The target was the carboxypeptidase regulatory-like domain-containing protein from Natronococcus.

Target sequence: MRTTRSLVLEVDTDEVLLGEPVTVRVRDRLQNPIEGVTVSSRRKAVRTDETGRCQLTFHAPGLWSLTATKSSEGELTYRPATALIRAVTRPAMAQRVRRIAACSE

Starting nanobody, numbered sequentially along the chain: EVQLVESGGGVVQPGGSLRLSCAASGSNFRLLIMYWYRQAAGIERELIATIFPDGDTFYVDSVKGRFTISRDNSENTMYLQMNSLRAEDTGLYYCAAIAEVRGDADMYWGQGTLVTVSS

The two are predicted to dock like this:
Amino acid sequence: MRTTRSLVLEVDTDEVLLGEPVTVRVRDRLQNPIEGVTVSSRRKAVRTDETGRCQLTFHAPGLWSLTATKSSEGELTYRPATALIRAVTRPAMAQRVRRIAACSE
Amino acid sequence: EVQLVESGGGVVQPGGSLRLSCAASGSNFRLLIMYWYRQAAGIERELIATIFPDGDTFYVDSVKGRFTISRDNSENTMYLQMNSLRAEDTGLYYCAAIAEVRGDADMYWGQGTLVTVSS
């Protein structure tokens, strides 16, 4: 008969830098990693590997939603999950550029 | 490459119903994983429902029992039947799809259709 596993999205940090890959993990409620989960961001979707991990990169600042989905496997179905992650700019680069522009006056 | 166009949004009173459509072109529709997202003003889009190629569906708790996602592969169209609408259902509704291209999966989005639930 059908059995349902709930997906759980995990990120090690609640803030990530733009342009840098961040590792996302998907597990069940019993801490087992789940391979082949589609983890979707605004622009891209990636699949988790045999350790339940995948990488995503963000290119605009803000609070972004991640969605985990996986197709049924015979009698096994997967309940989707969502998580929030904050993408932030790299202040040192922005500060350096602004100081150069201000000095040209 | 997948193109998606939503329609069916409008203004409705609480307790009312709307049916949204998402017409798809440019790919093999029956193989797509398809989604409905909604976006209230000032926040990021949230998943509300998913339909898989085999017809399995999933809903977030806030819409379960009120919304029904379906697909018609002969018309390349996905639907969202929304019943018992509430003010908190107000927002832009986006359809989305995942298509695999050379080992990568890209998210494709429609332009959104506005649903307003107000008394």
């Amino acid at each position: 008969m059908r059995t349902t596993r709930s997906l759980v999205l995990e990120v090690d940090t609640d803030e990530v830098l733009l342009g840098e890959p961040v590792t996302v993990r998907v597990r069940d409620r019993l801490q087992n990693p789940i391979e082949g989960v589609t983890v979707s961001s605004r622009r891209k979707a990636v699949r988790t590997d045999e350790t339940g991990r995948c990488q995503l990169t963000f290119h605009a600042p803000g609070l972004w939603s991640l969605t985990a989905t996986k197709s049924s496997e015979g009698e096994l179905t997967y309940r989707p999950a969502t998580a929030l992650i904050r993408a932030v700019t790299r202040p040192a680069m922005a500060q350096r550029v602004r100081r150069i522009a201000a000095c040209s006056e | 490459e997948v193109q998606l166009v939503e329609s069916g949004g409008g203004v409705v009173q609480p307790g009312g119903s709307l049916r949204l459509s998402c017409a798809a072109s440019g790919s093999n529709f029956r193989l797509l994983i398809m989604y409905w997202y909604r976006q209230a003003a000032g926040i990021e889009r949230e998943l509300i429902a998913t339909i898989f190629p085999d017809g399995d569906t999933f809903y977030v708790d806030s819409v379960k029992g009120r919304f029904t996602i379906s697909r018609d592969n002969s018309e390349n169209t996905m639907y969202l039947q929304m019943n018992s609408l509430r003010a908190e259902d107000t927002g832009l509704y986006y359809c989305a799809a995942i298509a695999e291209v050379r080992g990568d999966a890209d998210m494709y989005w429609g332009q959104g259709t506005l649903v307003t639930v107000s008394s």

All structures and outcomes below were computed rather than measured, and real binding may differ.

## Trial 1: binder Tyr35

Asparagine in place of Tyr35, in CDR1, was predicted to diminish binding relative to the starting design, which served as the parent. The tyrosine had formed a hydrogen bond with Thr69 on a target strand, whereas the variant could not be placed reliably. Asparagine can also form hydrogen bonds, but was probably too short to make this one.

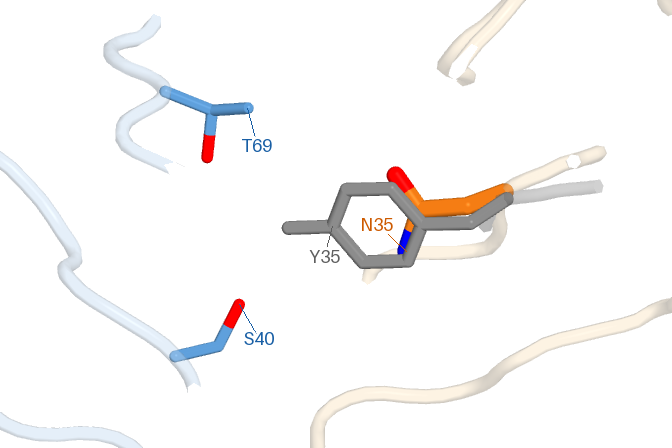
Asparagine (orange) in place of binder Tyr35 (gray), with target Ser40 and Thr69 in blue. Throughout, dashed lines are the polar contacts of just the one model drawn; the text goes by what most predictions agree on, which may be fewer bonds.

## Trial 2: binder Asp106 and Met107

With glutamine in place of Asp106 and histidine in place of Met107, both in CDR3, the nanobody was predicted to bind worse. Asp106 had made a salt bridge with target Lys44, while Met107 lay against target Ser40, Arg43 and Lys44 and shared a backbone hydrogen bond with Arg43. No dependable arrangement emerged for the variant. The lost charge may have mattered, but the two effects could not be separated.

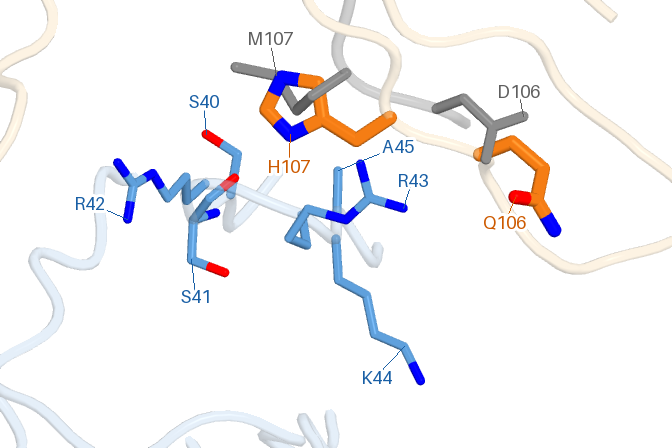
Glutamine and histidine in place of binder Asp106 and Met107, with target Ser40 through Ala45.

## Trial 3: binder Met107

Glutamine in place of Met107, on its own, was expected to reduce affinity. Backbone pairing with target Arg43 remained chemically possible, but the variant's position was too uncertain to confirm it. In this parent, a polar amide apparently did not compensate for the packing of the methionine.

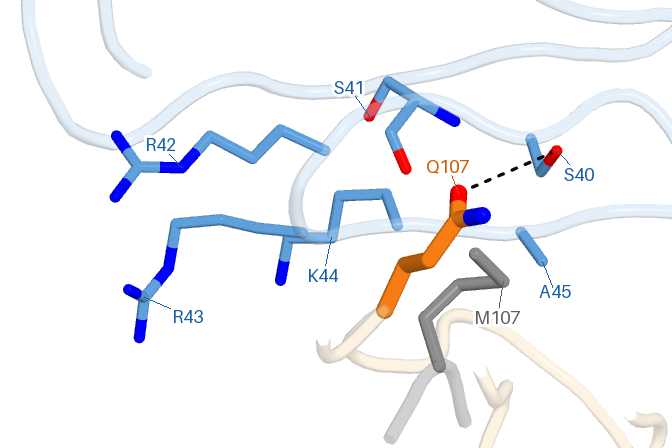
Glutamine in place of binder Met107, with target Ser40 through Ala45.

## Trial 4: binder Phe52

Isoleucine in place of Phe52, in CDR2, was predicted to be damaging. The ring had covered target Thr69, Lys70 and Ser71, where a strand runs into a loop, and without it the complex was poorly defined. A smaller, branched side chain presumably could not span the same surface.

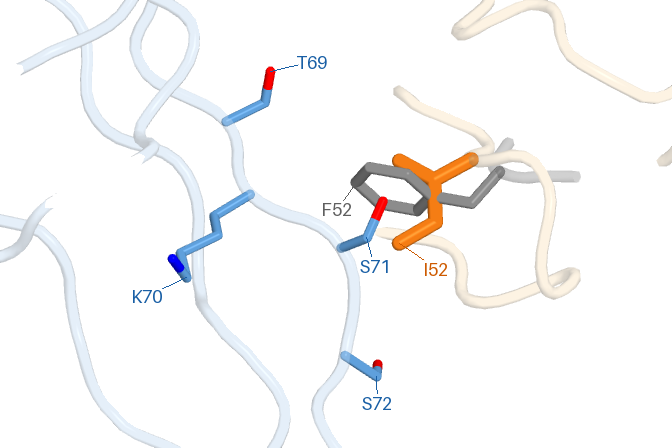
Isoleucine in place of binder Phe52, with target Thr69 through Ser72.

## Trial 5: binder Phe58

Tyrosine in place of Phe58, also in CDR2, was predicted to diminish binding. The phenylalanine had rested against target Tyr78, Arg79 and Pro80. The added hydroxyl may have been poorly accommodated, although there was no trustworthy model of the new contacts to show this.

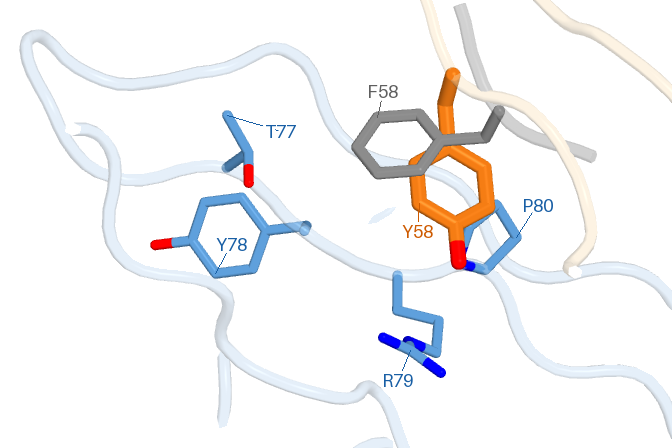
Tyrosine in place of binder Phe58, with target Thr77 through Pro80.

## Trial 6: binder Ile98

A variant with glutamine in place of Ile98, in CDR3, was predicted to bind worse. Isoleucine had made a nonpolar contact with target Ala45, whose methyl group offers an amide no hydrogen bond. That mismatch was a plausible cause, though the variant's binding mode remained unresolved.

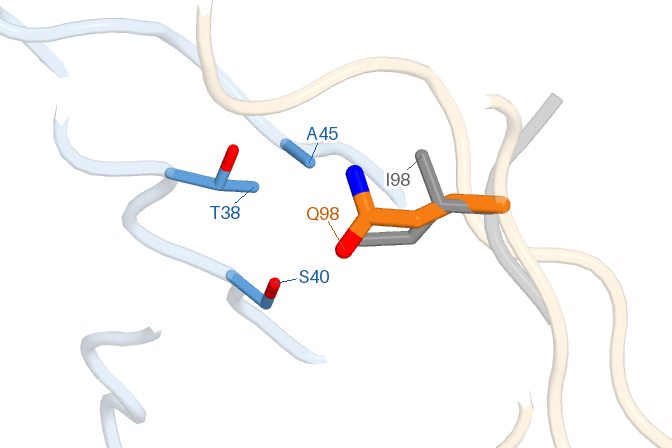
Glutamine in place of binder Ile98, overlaid on the parent's pose, with target Thr38, Ser40 and Ala45.

## Trial 7: binder Asp106

Glutamate in place of Asp106 was expected to reduce affinity. It kept the charge that had paired with target Lys44, yet the nanobody no longer had a clear position on the target. The site therefore seemed sensitive to side-chain length, even to one extra methylene.

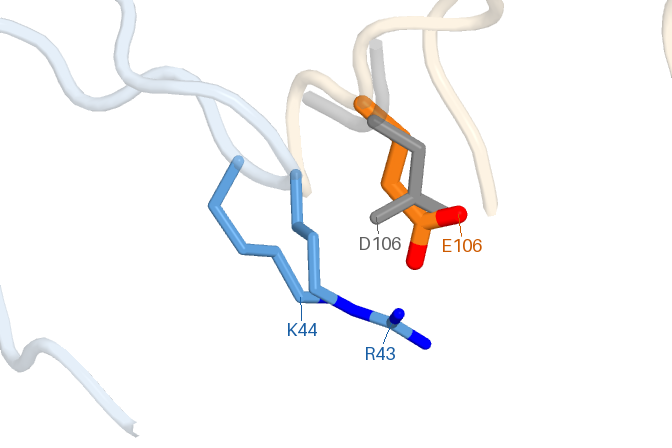
Glutamate in place of binder Asp106, overlaid on the parent's pose, with target Arg43 and Lys44.

## Trial 8: binder Phe52 and Glu100

Leucine in place of Phe52, together with threonine in place of Glu100, was predicted to be damaging. The pair removed both the ring over target Thr69 through Ser71 and the CDR3 carboxylate that had formed a salt bridge with target Arg47. Either loss could have been responsible, and the new contacts could not be established.

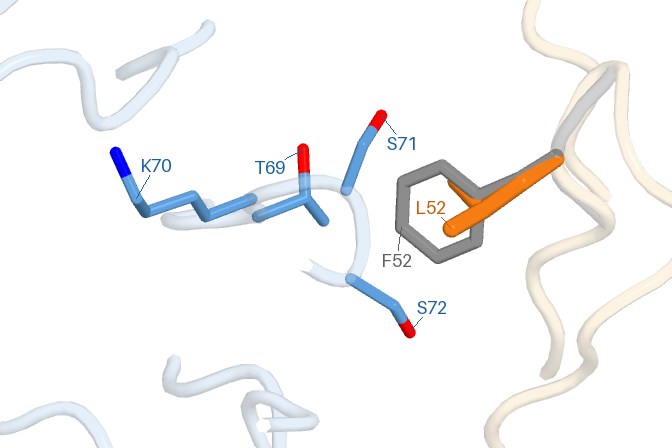
Leucine in place of binder Phe52, overlaid on the parent's pose, with target Thr69 through Ser72.

## Trial 9: binder Ile98

Leucine in place of Ile98 was predicted to diminish binding. The side chain that had met target Ala45 kept its size and nonpolar character, but no reliable complex resulted. As the two isomers differ only in branching, shape probably mattered here as well as hydrophobicity.

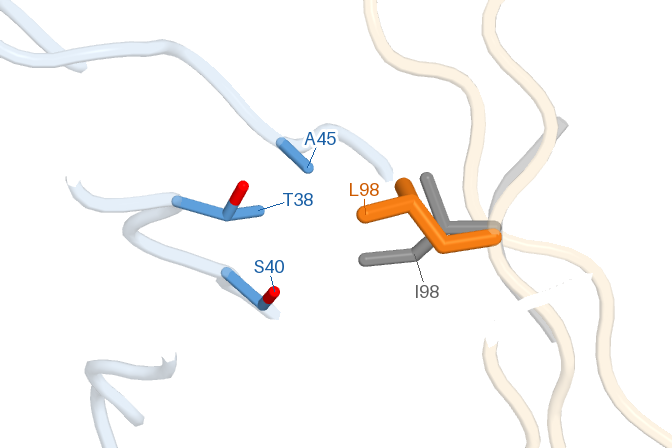
Leucine in place of binder Ile98, overlaid on the parent's pose, with target Thr38, Ser40 and Ala45.

## Trial 10: binder Thr50 and Ala105

With glutamine in place of Thr50 and tryptophan in place of Ala105, the design was predicted to bind worse. Thr50, in CDR2, had only grazed target Thr69, and Ala105, in CDR3, had shared a backbone hydrogen bond with target Ala45. Either larger residue might have caused crowding, but the variant's placement was too doubtful to tell.

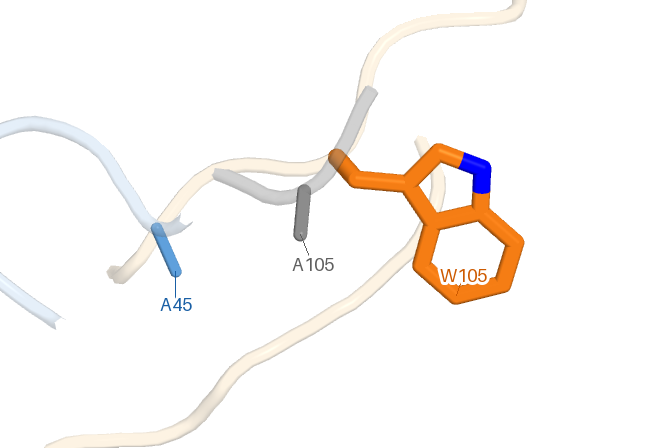
Tryptophan in place of binder Ala105, overlaid on the parent's pose, with target Ala45.

## Trial 11: binder Ala105

Leucine in place of Ala105 was predicted to boost binding. The backbone bond to target Ala45 persisted, and the longer side chain now lay along Ala45, Val46 and Arg47 of that strand. Elsewhere, binder Asp56 gained a hydrogen bond to the backbone of target Ser72, while binder Leu47 and Met107 lost contact with target Thr67 and Lys44, respectively. The added nonpolar packing probably outweighed those losses, and this variant became the parent.

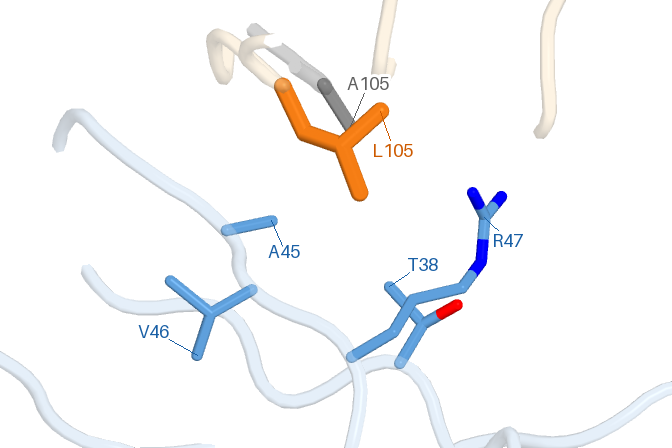
Leucine in place of binder Ala105, with target Thr38, Ala45, Val46 and Arg47.

## Trial 12: binder Phe58 and Met107

Tryptophan in place of Phe58, combined with glutamine in place of Met107, was expected to enhance affinity greatly. Where the phenylalanine had touched target Arg79 and Pro80, the indole rested on Pro80 alone, proline being a common partner of aromatic rings. Gln107 kept the backbone bond and packing with target Arg43, and traded methionine's contacts with target Ser40 and Arg42 for hydrogen bonds to Ser40 and the backbone of Ser41.

Binder Asp56 also added contacts with target Ser71 and Ser72, and binder Arg45 no longer lay near the like charge of target Arg42. Neither substitution could be credited alone. Since Gln107 had been unfavorable in the starting design, it either depended on its new context or was outweighed by Trp58. Both joined Leu105 in the new parent.

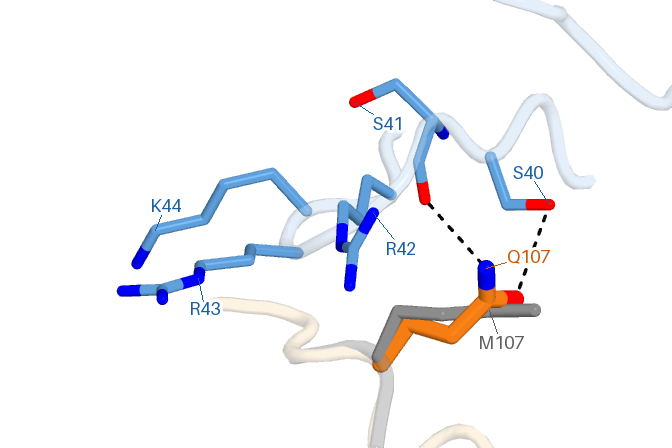
Glutamine in place of binder Met107, with target Ser40 through Lys44.

## Trial 13: binder Asp56

Serine in place of Asp56, in CDR2, was predicted to be advantageous. Serine stayed against target Ser72 and bonded to its backbone, but gave up aspartate's hydrogen bonds to the Ser71 and Ser72 side chains. Binder Asp54 also lost its bond to target Ser71, while binder Gln107 gained one to the backbone of target Arg42. These contacts did not clearly explain the gain, though a small neutral residue may cost less to remove from water than a carboxylate. Ser56 was carried forward.

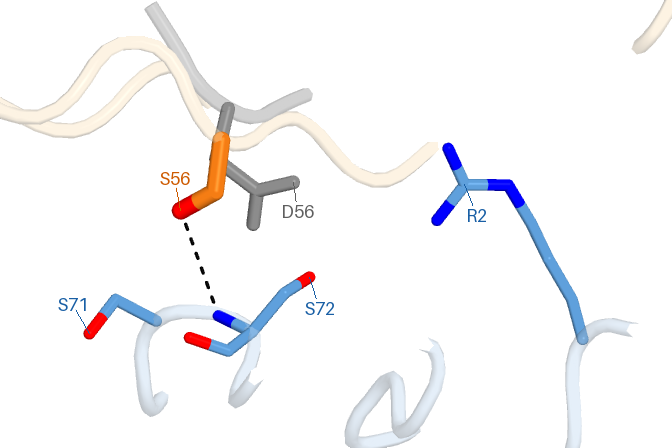
Serine in place of binder Asp56, with target Arg2, Ser71 and Ser72.

## Trial 14: binder Leu105

Histidine in place of Leu105 was predicted to diminish binding sharply. Leucine had lined target Ala45, Val46 and Arg47, and its replacement left no convincing bound arrangement. A flat, polar imidazole was probably a poor match for a surface that suited an aliphatic chain.

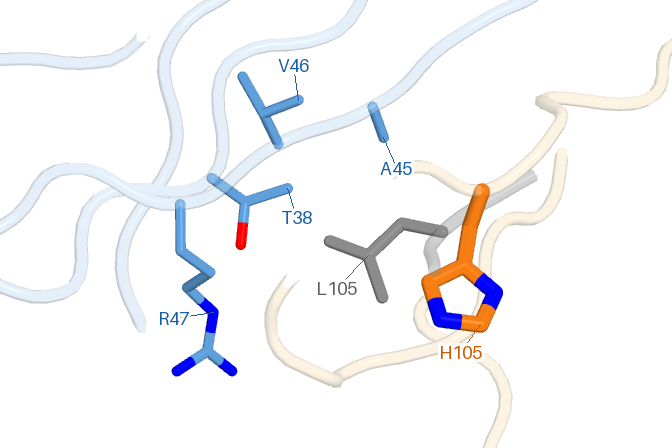
Histidine in place of binder Leu105, with target Thr38, Ala45, Val46 and Arg47.

## Trial 15: binder Phe52 and Leu105

A design with tyrosine in place of Phe52 and alanine in place of Leu105 was predicted to bind far worse. It added a hydroxyl to the ring beside target Thr69 through Ser71 and removed the side chain covering target Ala45 through Arg47, leaving the docking uncertain. Undoing the earlier gain from leucine likely contributed, but the tyrosine's own effect was not isolated.

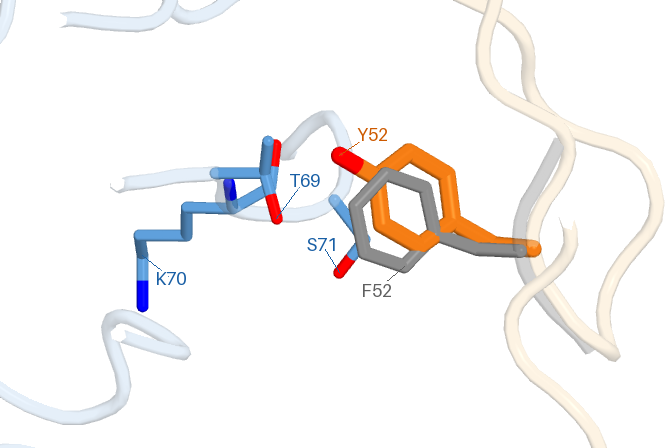
Tyrosine in place of binder Phe52, overlaid on the parent's pose, with target Thr69, Lys70 and Ser71.

## Trial 16: binder Ser56

Histidine in place of Ser56 was expected to reduce affinity. The residue left target Ser72 for Thr77, and the nanobody shifted. Binder Tyr37 gained a hydrogen bond to target Thr67, and binder Glu44 paired with target Arg42 and touched Trp64. However, binder Leu47 parted from target Pro80, and binder Gln107 from the backbone of target Arg42. The ring may have been too bulky for the spot that serine had occupied.

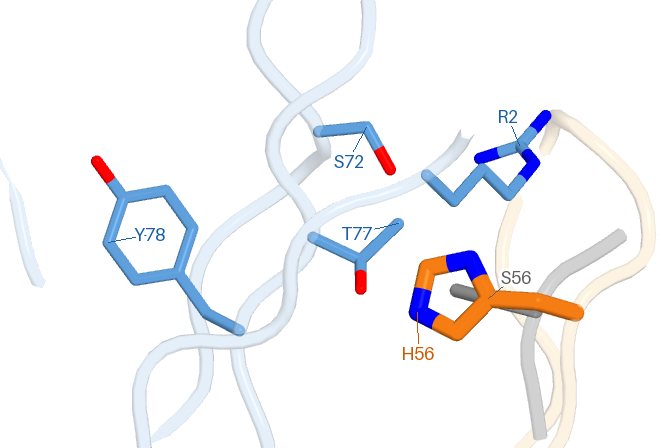
Histidine in place of binder Ser56, with the parent overlaid on the new pose, near target Ser72, Thr77 and Tyr78.

## Trial 17: binder Tyr35

Leucine in place of Tyr35 was predicted to be severely damaging. Tyrosine had both bonded to and leaned against target Thr69, whereas leucine made no lasting target contact. Binder Gln107 also lost its bond to the backbone of target Arg42. A new salt bridge from binder Asp61 to target Arg79 and a contact from binder Ile98 to target Thr38 did not compensate. Like asparagine, leucine seemed to lack the necessary reach.

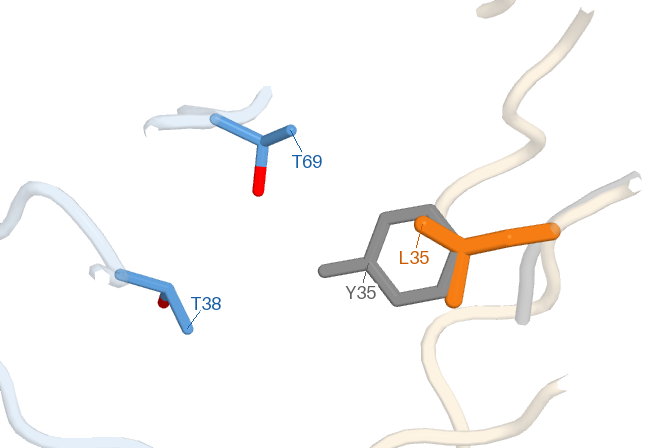
Leucine in place of binder Tyr35, with target Thr38 and Thr69.

## Trial 18: binder Leu105

With phenylalanine in place of Leu105, the nanobody was predicted to bind worse. The residue kept its backbone bond to target Ala45 and still touched Ala45 and Arg47, but no longer met Val46. Binder Asp106 gained packing against target Lys44, while binder Gln107 lost its bond to the backbone of target Arg42. The rigid ring probably followed the strand less closely than leucine did.

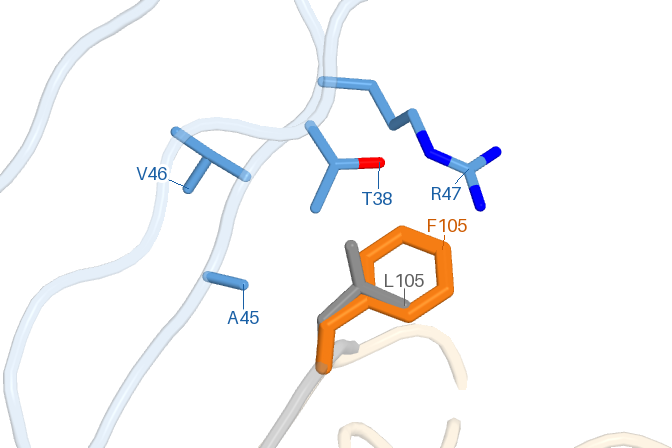
Phenylalanine in place of binder Leu105, with target Thr38, Ala45, Val46 and Arg47.

## What the predictions favored

The best design came from trial 13. It carried Ser56, Trp58, Leu105 and Gln107, had a confidently modelled interface, and was predicted to bind far better than the starting nanobody.

Final sequence: EVQLVESGGGVVQPGGSLRLSCAASGSNFRLLIMYWYRQAAGIERELIATIFPDGSTWYVDSVKGRFTISRDNSENTMYLQMNSLRAEDTGLYYCAAIAEVRGDLDQYWGQGTLVTVSS

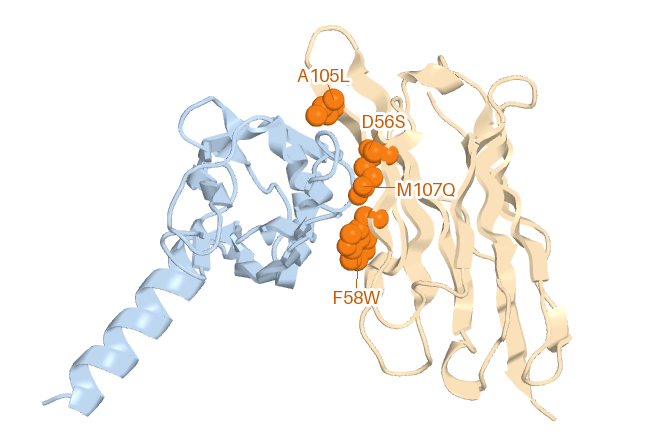
The final complex, with the target pale blue, the binder pale orange and the substituted side chains as orange spheres.

The predictions favored a CDR3 that paired its backbone with target Arg43 and Ala45 and supported that pairing with well-fitted side chains. These were leucine at 105 along the target strand, isoleucine at 98 against target Ala45, and aspartate at 106 opposite target Lys44. Glutamine at 107, bonded to target Ser40 and the nearby backbone, was favored only in designs that also had Leu105 and a tryptophan at 58 against target Pro80. Around target Thr69 through Ser72, the preferred binder residues were a long, hydrogen-bonding tyrosine at 35, a flat, nonpolar phenylalanine at 52 and a small, polar serine at 56.

The predictions argued against shortening binder residue 35, or using isoleucine at 52, histidine at 56, glutamine at 98, or histidine or phenylalanine at 105. Even conservative exchanges in the starting design (tyrosine at 58, leucine at 98, glutamate at 106) were expected to reduce affinity, which suggested that this surface required a match in shape as well as in chemistry.